Fitting a minibinder to a ferritin-like diiron protein

How does a small protein grip a surface crowded with charges? This site, on a ferritin-like diiron domain-containing protein from the Cyanobacteriota/Melainabacteria group, mixes acidic and basic helical residues with a loop bearing phenylalanine and proline. A binder must compete with water for the charges while covering what nonpolar surface there is.

Target sequence: MDKTNEKLIKALNQDLEKEMAGIVRYLHHSFIVFGPNRGPLVQMFRSQANESMAHAIQLGEKITALGGHPTVKVDQVFEPGHQTVEDMLSEDLKAEKHQLELYTQQLKEFGEYNLPMKLMLEQIIVSEQTHVEEMEKYLRTSNKDLMVMDGYKRKG

Starting binder, 92 residues: GVSAKELAIFLKALKAVKEMIIEQGKKARFAKVTLRELKGNQKKLEEAKKDPEEAERLKEYIISELEFFRREYKDDPEVVKRIDEVLKEVKK

In silico complex, binder last:
């Protein structure tokens, strides 16, 4: 097994640790989100947990196909103290942005290694980018609306 | 390898970077939400005292955090300068 395969297996295991952490984090957020938007937010969080599980499965299967051993480690999920919906989404968004960067770097480093690896990473990257965009849209504040309202005001 | 004492210093420096970002009041959501990680970081530090591999994982975590905020604040020279100073020390 060449050194490229060893580096790739290590990278995929790091990804697996983060996807497993994502399952835990999204499920936890779905349990503790309260208030008038609970229904849609629970649906979103649990959908994200399911996608993290699908990615974890893809990663684990690829690791074994490469002759590696899929890790049992789970990246840390922090116990929240006080957590608003904005806090939950910000934590999730940060994790997704970090994972997107890692997958993008791995695509650049390993994508020419073989086509099935490239295609798998591209599919995961699109999924992560979609999640980032959705959460950024939710976190878009009324500050932009206030700036539009300020620009609309008559000078007096 | 990196010592637990050095890691404690680096964690304090990372915290100070996050506090600087929060004080500036722009795009601070990631710094605010991650400051609560103090209990988790203490557990990681205790594990690092016992196991050199866990010490390297904690060092990698600190670098990863600093690099995330460097990318998010790439257009803020003061934040970038402060992060680069800490990264230089961590990567020695």
């Amino acid at each position: 097994m060449d050194k490229t395969n060893e580096k790739l297996i290590k990278a995929l295991n790091q990804d697996l640790e983060k996807e497993m952490a994502g399952i835990v984090r999204y499920l936890h957020h779905s349990f503790i989100v309260f208030g008038p938007n609970r229904g849609p937010l629970v649906q979103m969080f649990r959908s994200q947990a399911n996608e993290s599980m699908a990615h974890a499965i893809q990663l684990g299967e690829k690791i074994t196909a490469l002759g590696g051993h899929p890790t049992v480690k789970v990246d840390q999920v922090f116990e929240p103290g006080h957590q608003t919906v904005e806090d939950m989404l910000s934590e999730d968004l940060k994790a997704e942005k970090h994972q997107l960067e890692l997958y993008t770097q791995q695509l650049k480093e390993f994508g020419e290694y073989n086509l099935p690896m490239k295609l798998m990473l591209e599919q995961i990257i699109v999924s992560e980018q979609t999640h980032v965009e959705e959460m950024e849209k939710y976190l878009r504040t009324s500050n932009k609306d206030l700036m539009v309202m300020d620009g609309y005001k008559r000078k007096g | 390898g990196v010592s637990a004492k050095e890691l404690a210093i680096f964690l304090k420096a990372l915290k100070a970077v996050k506090e600087m970002i929060i004080e500036q009041g722009k795009k601070a959501r990631f710094a605010k939400v991650t400051l609560r990680e103090l209990k988790g970081n203490q557990k990681k530090l205790e594990e690092a005292k016992k196991d050199p591999e866990e010490a390297e994982r904690l060092k990698e975590y600190i670098i990863s955090e600093l690099e995330f905020f460097r990318r998010e604040y790439k257009d803020d020279p003061e934040v970038v300068k402060r992060i680069d100073e800490v990264l230089k020390e961590v990567k020695k």

All structures and binding effects here are computed, not measured in a laboratory. Each round mutates the template, the best design so far. Mutated residues belong to the binder, and the partners they touch to the target.

1. Q: What follows from changing glutamate 37 to glutamine, glycine 40 to lysine and glutamine 42 to glutamate? In the second helix, Glu37 rests on Phe78, Gly40 grazes Gln76 and Phe78, and Gln42 has no steady partner. A: Binding is predicted to weaken greatly, and no reliable pose emerges. Lysine may crowd the target's loop, but the mutations cannot be judged separately.

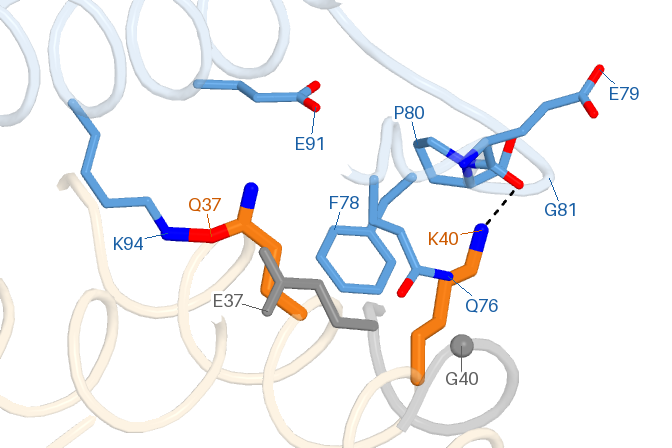
Glutamate 37 to glutamine and glycine 40 to lysine near target Gln76, Phe78 and Glu91, with old side chains gray, new ones orange and target residues blue. Here and below, any dashes link polar atoms that lie close in one sampled model; the text counts only contacts that most of the models share.

2. Q: How about glutamate 6 to glycine, phenylalanine 10 to tyrosine and asparagine 41 to tryptophan? The first two, in the first helix, lack steady target contacts; Asn41 brushes Phe78. A: Affinity is expected to rise, and this becomes the template. Trp41 lies against Gln76 and Phe78, plausibly covering the loop better with its broad ring. Gly6 and Tyr10 make no steady contact, though either could contribute indirectly.

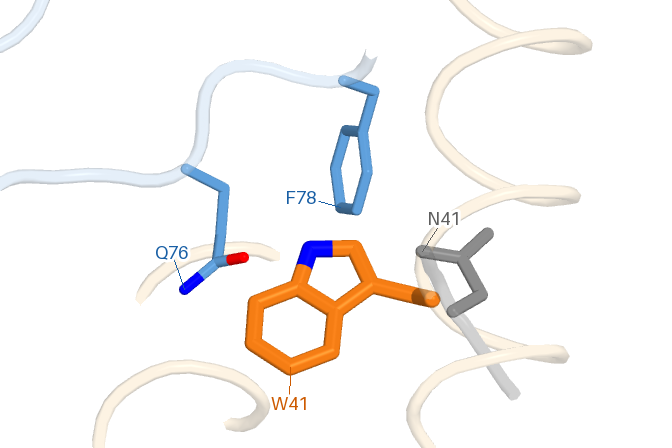
Asparagine 41 to tryptophan beside target Gln76 and Phe78.

3. Q: What does glutamine 24 to alanine do? This first-helix residue has no lasting contact with the target. A: The variant is much less likely to bind, by the model, and has no dependable placement. Contacts do not explain this; Gln24 may support the binder's own fold.

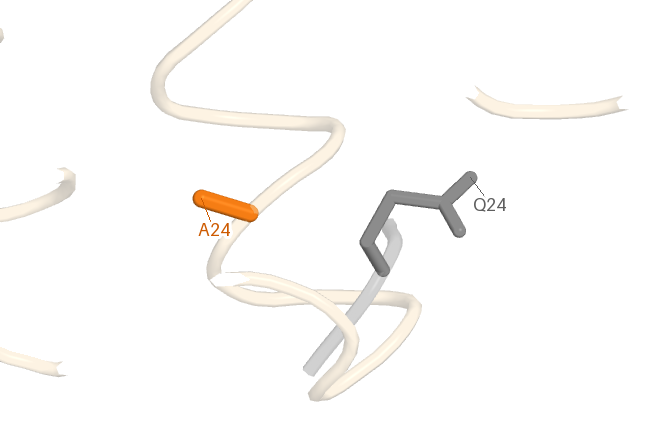
Glutamine 24 to alanine, overlaid on the earlier pose, with no target residue close enough to draw.

4. Q: What if we change tryptophan 41 to asparagine, restoring the original residue where the ring meets Gln76 and Phe78? A: Predicted binding weakens sharply, and the pose becomes uncertain. Because Gly6 and Tyr10 remain, this isolates the value of Trp41, probably its broad nonpolar contact with the loop.

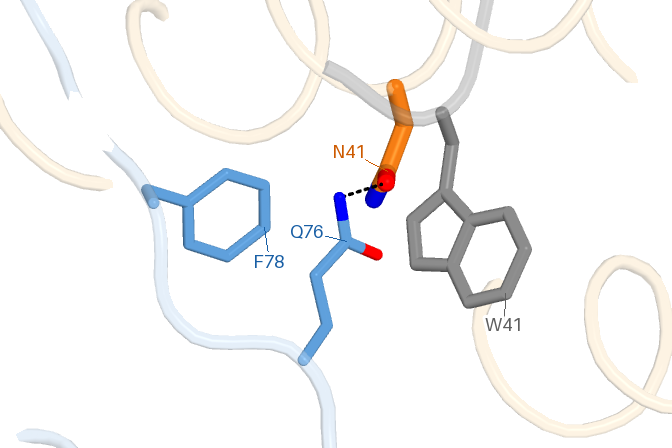
Tryptophan 41 to asparagine beside target Gln76 and Phe78.

5. Q: What comes of arginine 29 to glutamine, valine 33 to leucine and glutamate 65 to arginine? Arg29 pairs with Glu136 near Lys97, Val33 sits against Ser90, Glu91 and Lys94, and Glu65, in the third helix, forms a salt bridge with Lys94. A: Expected affinity drops steeply, with no trustworthy pose. Putting a positive charge opposite Lys94 is one plausible cause among these mutations.

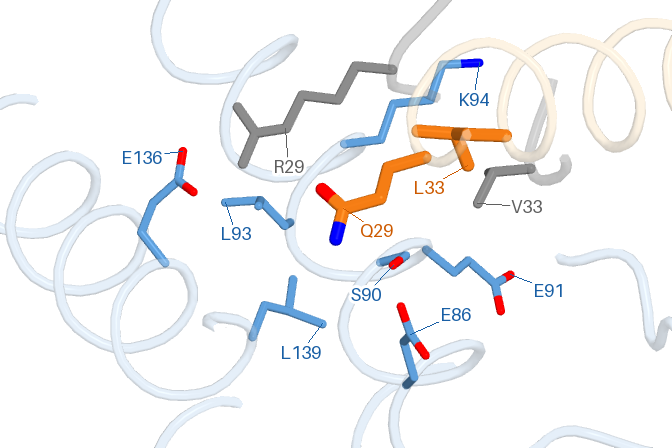
Valine 33 to leucine and arginine 29 to glutamine, overlaid on the earlier pose near target Ser90, Glu91, Lys94 and Glu136.

6. Q: How does lysine 44 to histidine fare? The lysine lies along Gln76 and Phe78. A: It is predicted to weaken binding greatly. His44 only skims Gln76, suggesting that a shorter, stiffer side chain cannot follow the loop as lysine does.

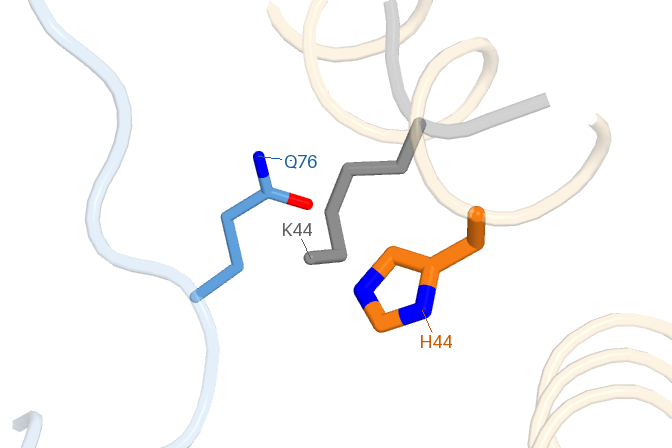
Lysine 44 to histidine near target Gln76, with the old binder overlaid on the new pose.

7. Q: What happens with glutamate 53 to aspartate, glutamate 54 to alanine and serine 64 to proline, all in the third helix? Glu53 pairs with Lys73, while Glu54 and Ser64 lightly touch Gln76 and His98, respectively. A: The model finds binding far less likely and settles on no pose. Proline may disrupt the helix, and aspartate may fall short of Lys73.

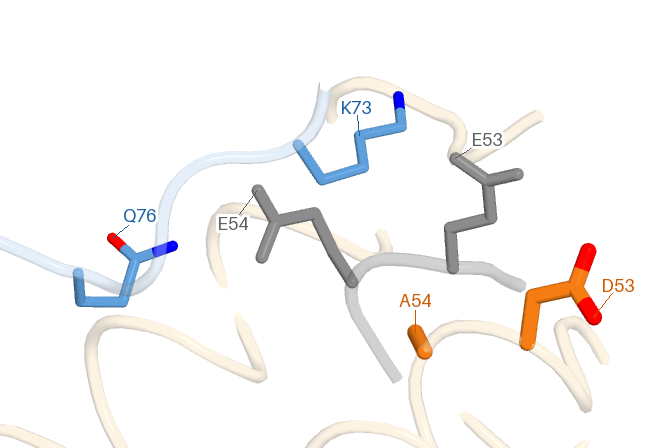
Glutamate 53 to aspartate and glutamate 54 to alanine, overlaid on the earlier pose near target Lys73 and Gln76.

8. Q: What about arginine 36 to glutamine, glutamate 60 to aspartate and glutamate 65 to aspartate? Arg36 and Glu65 form salt bridges with Asp87 and Lys94, respectively; Glu60 grazes Gln14. A: The set is expected to reduce affinity. Gln36 now rests on Pro80, Asp60 pairs with Lys10, and Asp65 hydrogen-bonds to His98. These gains apparently fail to repay the lost bridges, including that of binder Glu53 to Lys73.

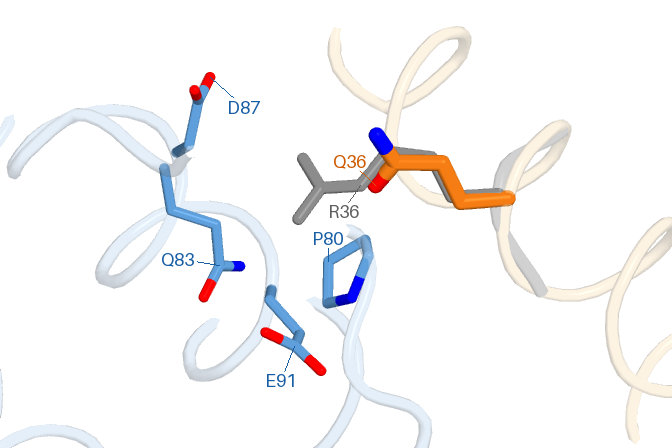
Arginine 36 to glutamine near target Pro80, Asp87 and Glu91.

9. Q: What is the effect of phenylalanine 68 to serine? This third-helix ring lies against Lys97, His98 and Glu101. A: Binding is predicted to weaken markedly, leaving no credible pose. Charged side chains have nonpolar stems, which a ring can probably cover far better than a small, polar serine.

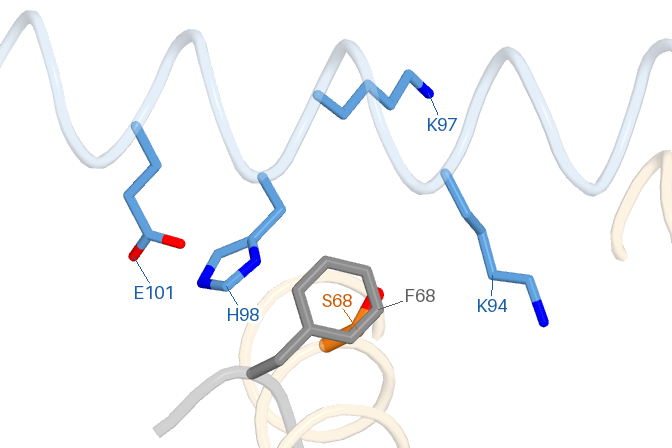
Phenylalanine 68 to serine near target Lys94, Lys97, His98 and Glu101.

10. Q: Where do phenylalanine 30 to leucine, valine 33 to alanine and glycine 40 to isoleucine lead? Phe30 covers Leu93, Lys94 and Lys97, Val33 meets Ser90, Glu91 and Lys94, and Gly40 brushes Phe78. A: By the model, binding is much less likely, and placement is unresolved. The smaller residues may leave gaps while isoleucine crowds the loop.

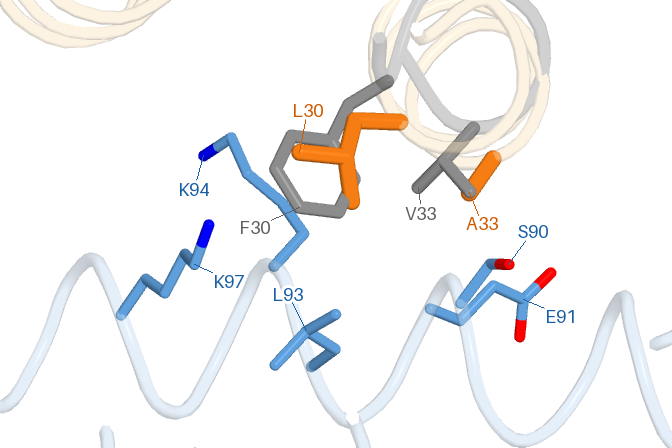
Phenylalanine 30 to leucine and valine 33 to alanine near target Ser90, Leu93, Lys94 and Lys97.

11. Q: What results from arginine 29 to methionine, lysine 32 to glutamine and arginine 36 to glutamine? Arg29 pairs with Glu136, and the other two with Asp87. A: Expected affinity falls a long way, and no firm pose appears. Neutralizing this stretch of the second helix probably sacrifices attraction to the target's acids.

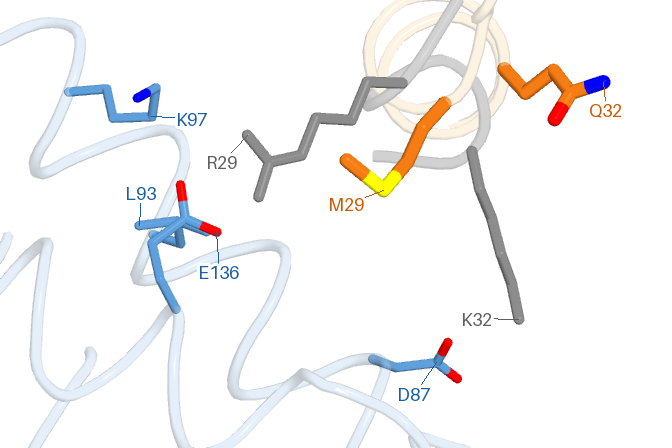
Arginine 29 to methionine and lysine 32 to glutamine, overlaid on the earlier pose near target Asp87, Lys97 and Glu136.

12. Q: How does phenylalanine 30 to tryptophan play out against Leu93, Lys94 and Lys97, the old ring's partners? A: It is predicted to weaken binding severely. Trp30 keeps Leu93 and Lys94 but loses Lys97, so the larger ring seems to fit this patch poorly.

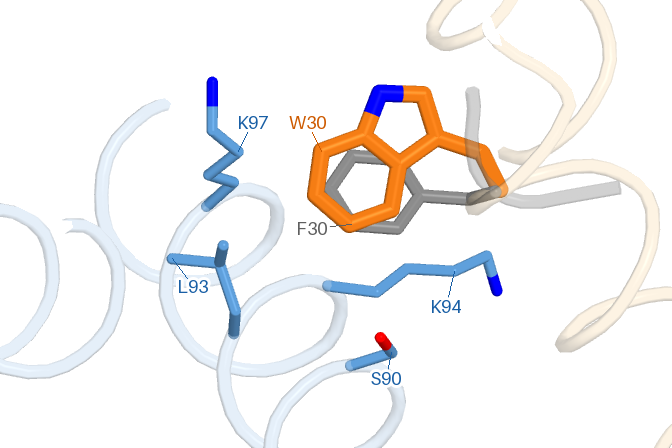
Phenylalanine 30 to tryptophan near target Ser90, Leu93, Lys94 and Lys97.

13. Q: What do arginine 29 to tyrosine, phenylalanine 30 to histidine and valine 33 to phenylalanine bring? Arg29 pairs with Glu136, while Phe30 and Val33 cover the target helix around Lys94. A: Binding becomes far less likely, by the model, with no convincing pose. Added bulk at 29 and 33, or polarity at 30, could spoil the fit.

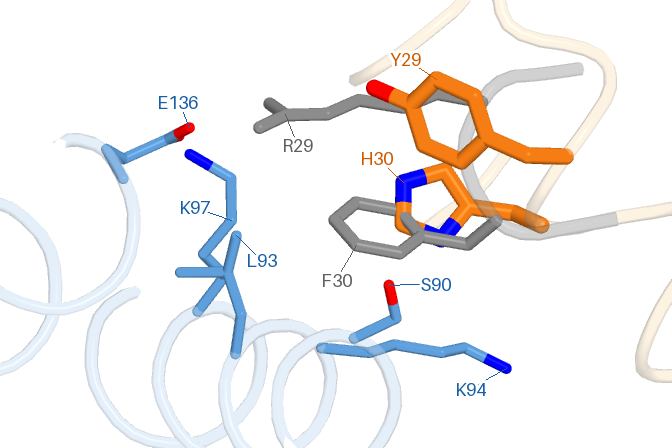
Arginine 29 to tyrosine and phenylalanine 30 to histidine, overlaid on the earlier pose near target Leu93, Lys94, Lys97 and Glu136.

14. Q: What follows from lysine 18 to valine? This first-helix lysine has no steady target partner. A: It is predicted to strengthen binding greatly, and the variant becomes the template. Val18 has no steady partner either. Binder Arg29 moves away from Lys97 and Glu136 onto Ser90 and Leu139, but that shift also accompanies Trp30, so contacts do not explain the gain. Valine may improve the binder's internal packing.

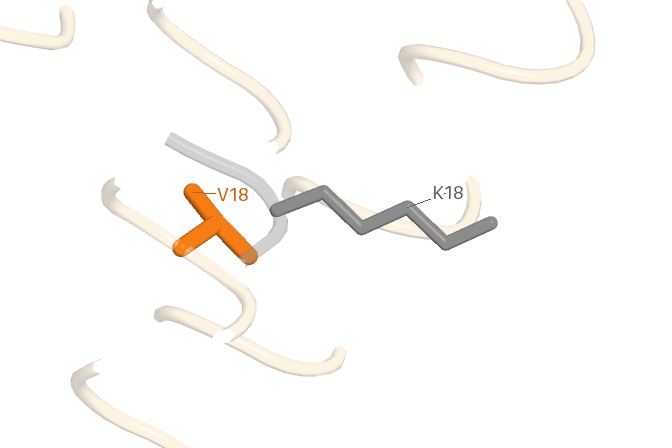
Lysine 18 to valine, with the old binder overlaid on the new pose and no target residue close enough to draw.

15. Q: What happens with lysine 44 to glutamate, glutamate 53 to arginine and arginine 71 to leucine? Lys44 rests on Phe78, while Glu53 and Arg71 form salt bridges with Lys73 and Glu101, respectively. A: The combination is expected to reduce affinity greatly. Glu44 just brushes Gln76, Arg53 has no steady partner, and Leu71 touches Glu101 without pairing charges. Binder Arg57 also loses its bridge to Glu17. Poorer charge matching probably contributes.

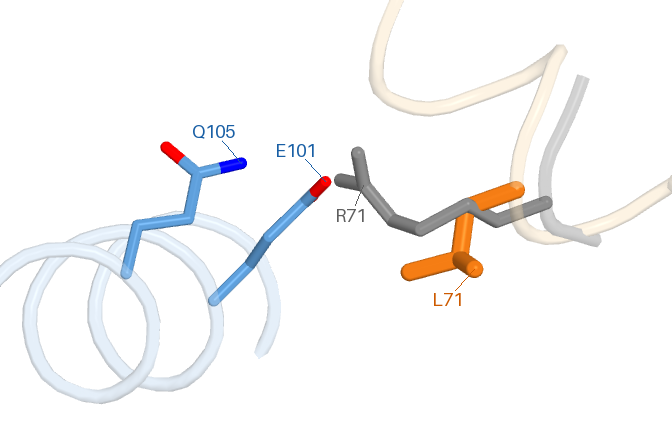
Arginine 71 to leucine near target Glu101 and Gln105.

The best design comes from round 14 and carries Gly6, Tyr10, Val18 and Trp41. It is predicted to bind far more strongly than the starting design, with a confidently modelled interface.

Final binder: GVSAKGLAIYLKALKAVVEMIIEQGKKARFAKVTLRELKGWQKKLEEAKKDPEEAERLKEYIISELEFFRREYKDDPEVVKRIDEVLKEVKK

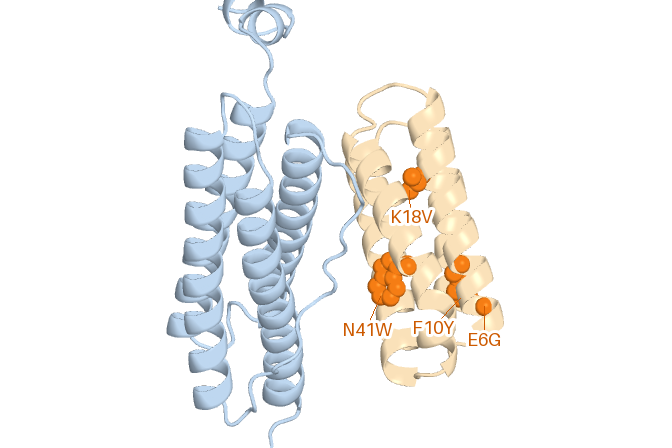
The final complex, with the target pale blue, the binder pale orange and side chains that differ from the start as orange spheres.

For this target, the predictions favor nonpolar cover bordered by matched charges. On the binder, single mutations support tryptophan at 41 and a long lysine at 44 against the target's Gln76 and Phe78 loop, and phenylalanines at 30 and 68 against the helix around Lys94 and Lys97. Compact Val33 sits on the same helix, though it is only tested alongside other mutations.

Evidence for the charges also comes from combined mutations. It favors binder Glu53 and Glu65 opposite target Lys73 and Lys94, and binder Arg36 and Arg71 opposite target Asp87 and Glu101. The final model also pairs binder Glu37, Arg57 and Glu72 with target Lys94, Glu17 and Lys97, respectively.

The predictions argue against removing or reversing these charges, enlarging Phe30, shrinking Trp41 or Phe68, and probably adding bulk at 40 or proline within a helix. Positions away from the interface deserve care too: the model prefers valine to lysine at 18 and glutamine to alanine at 24.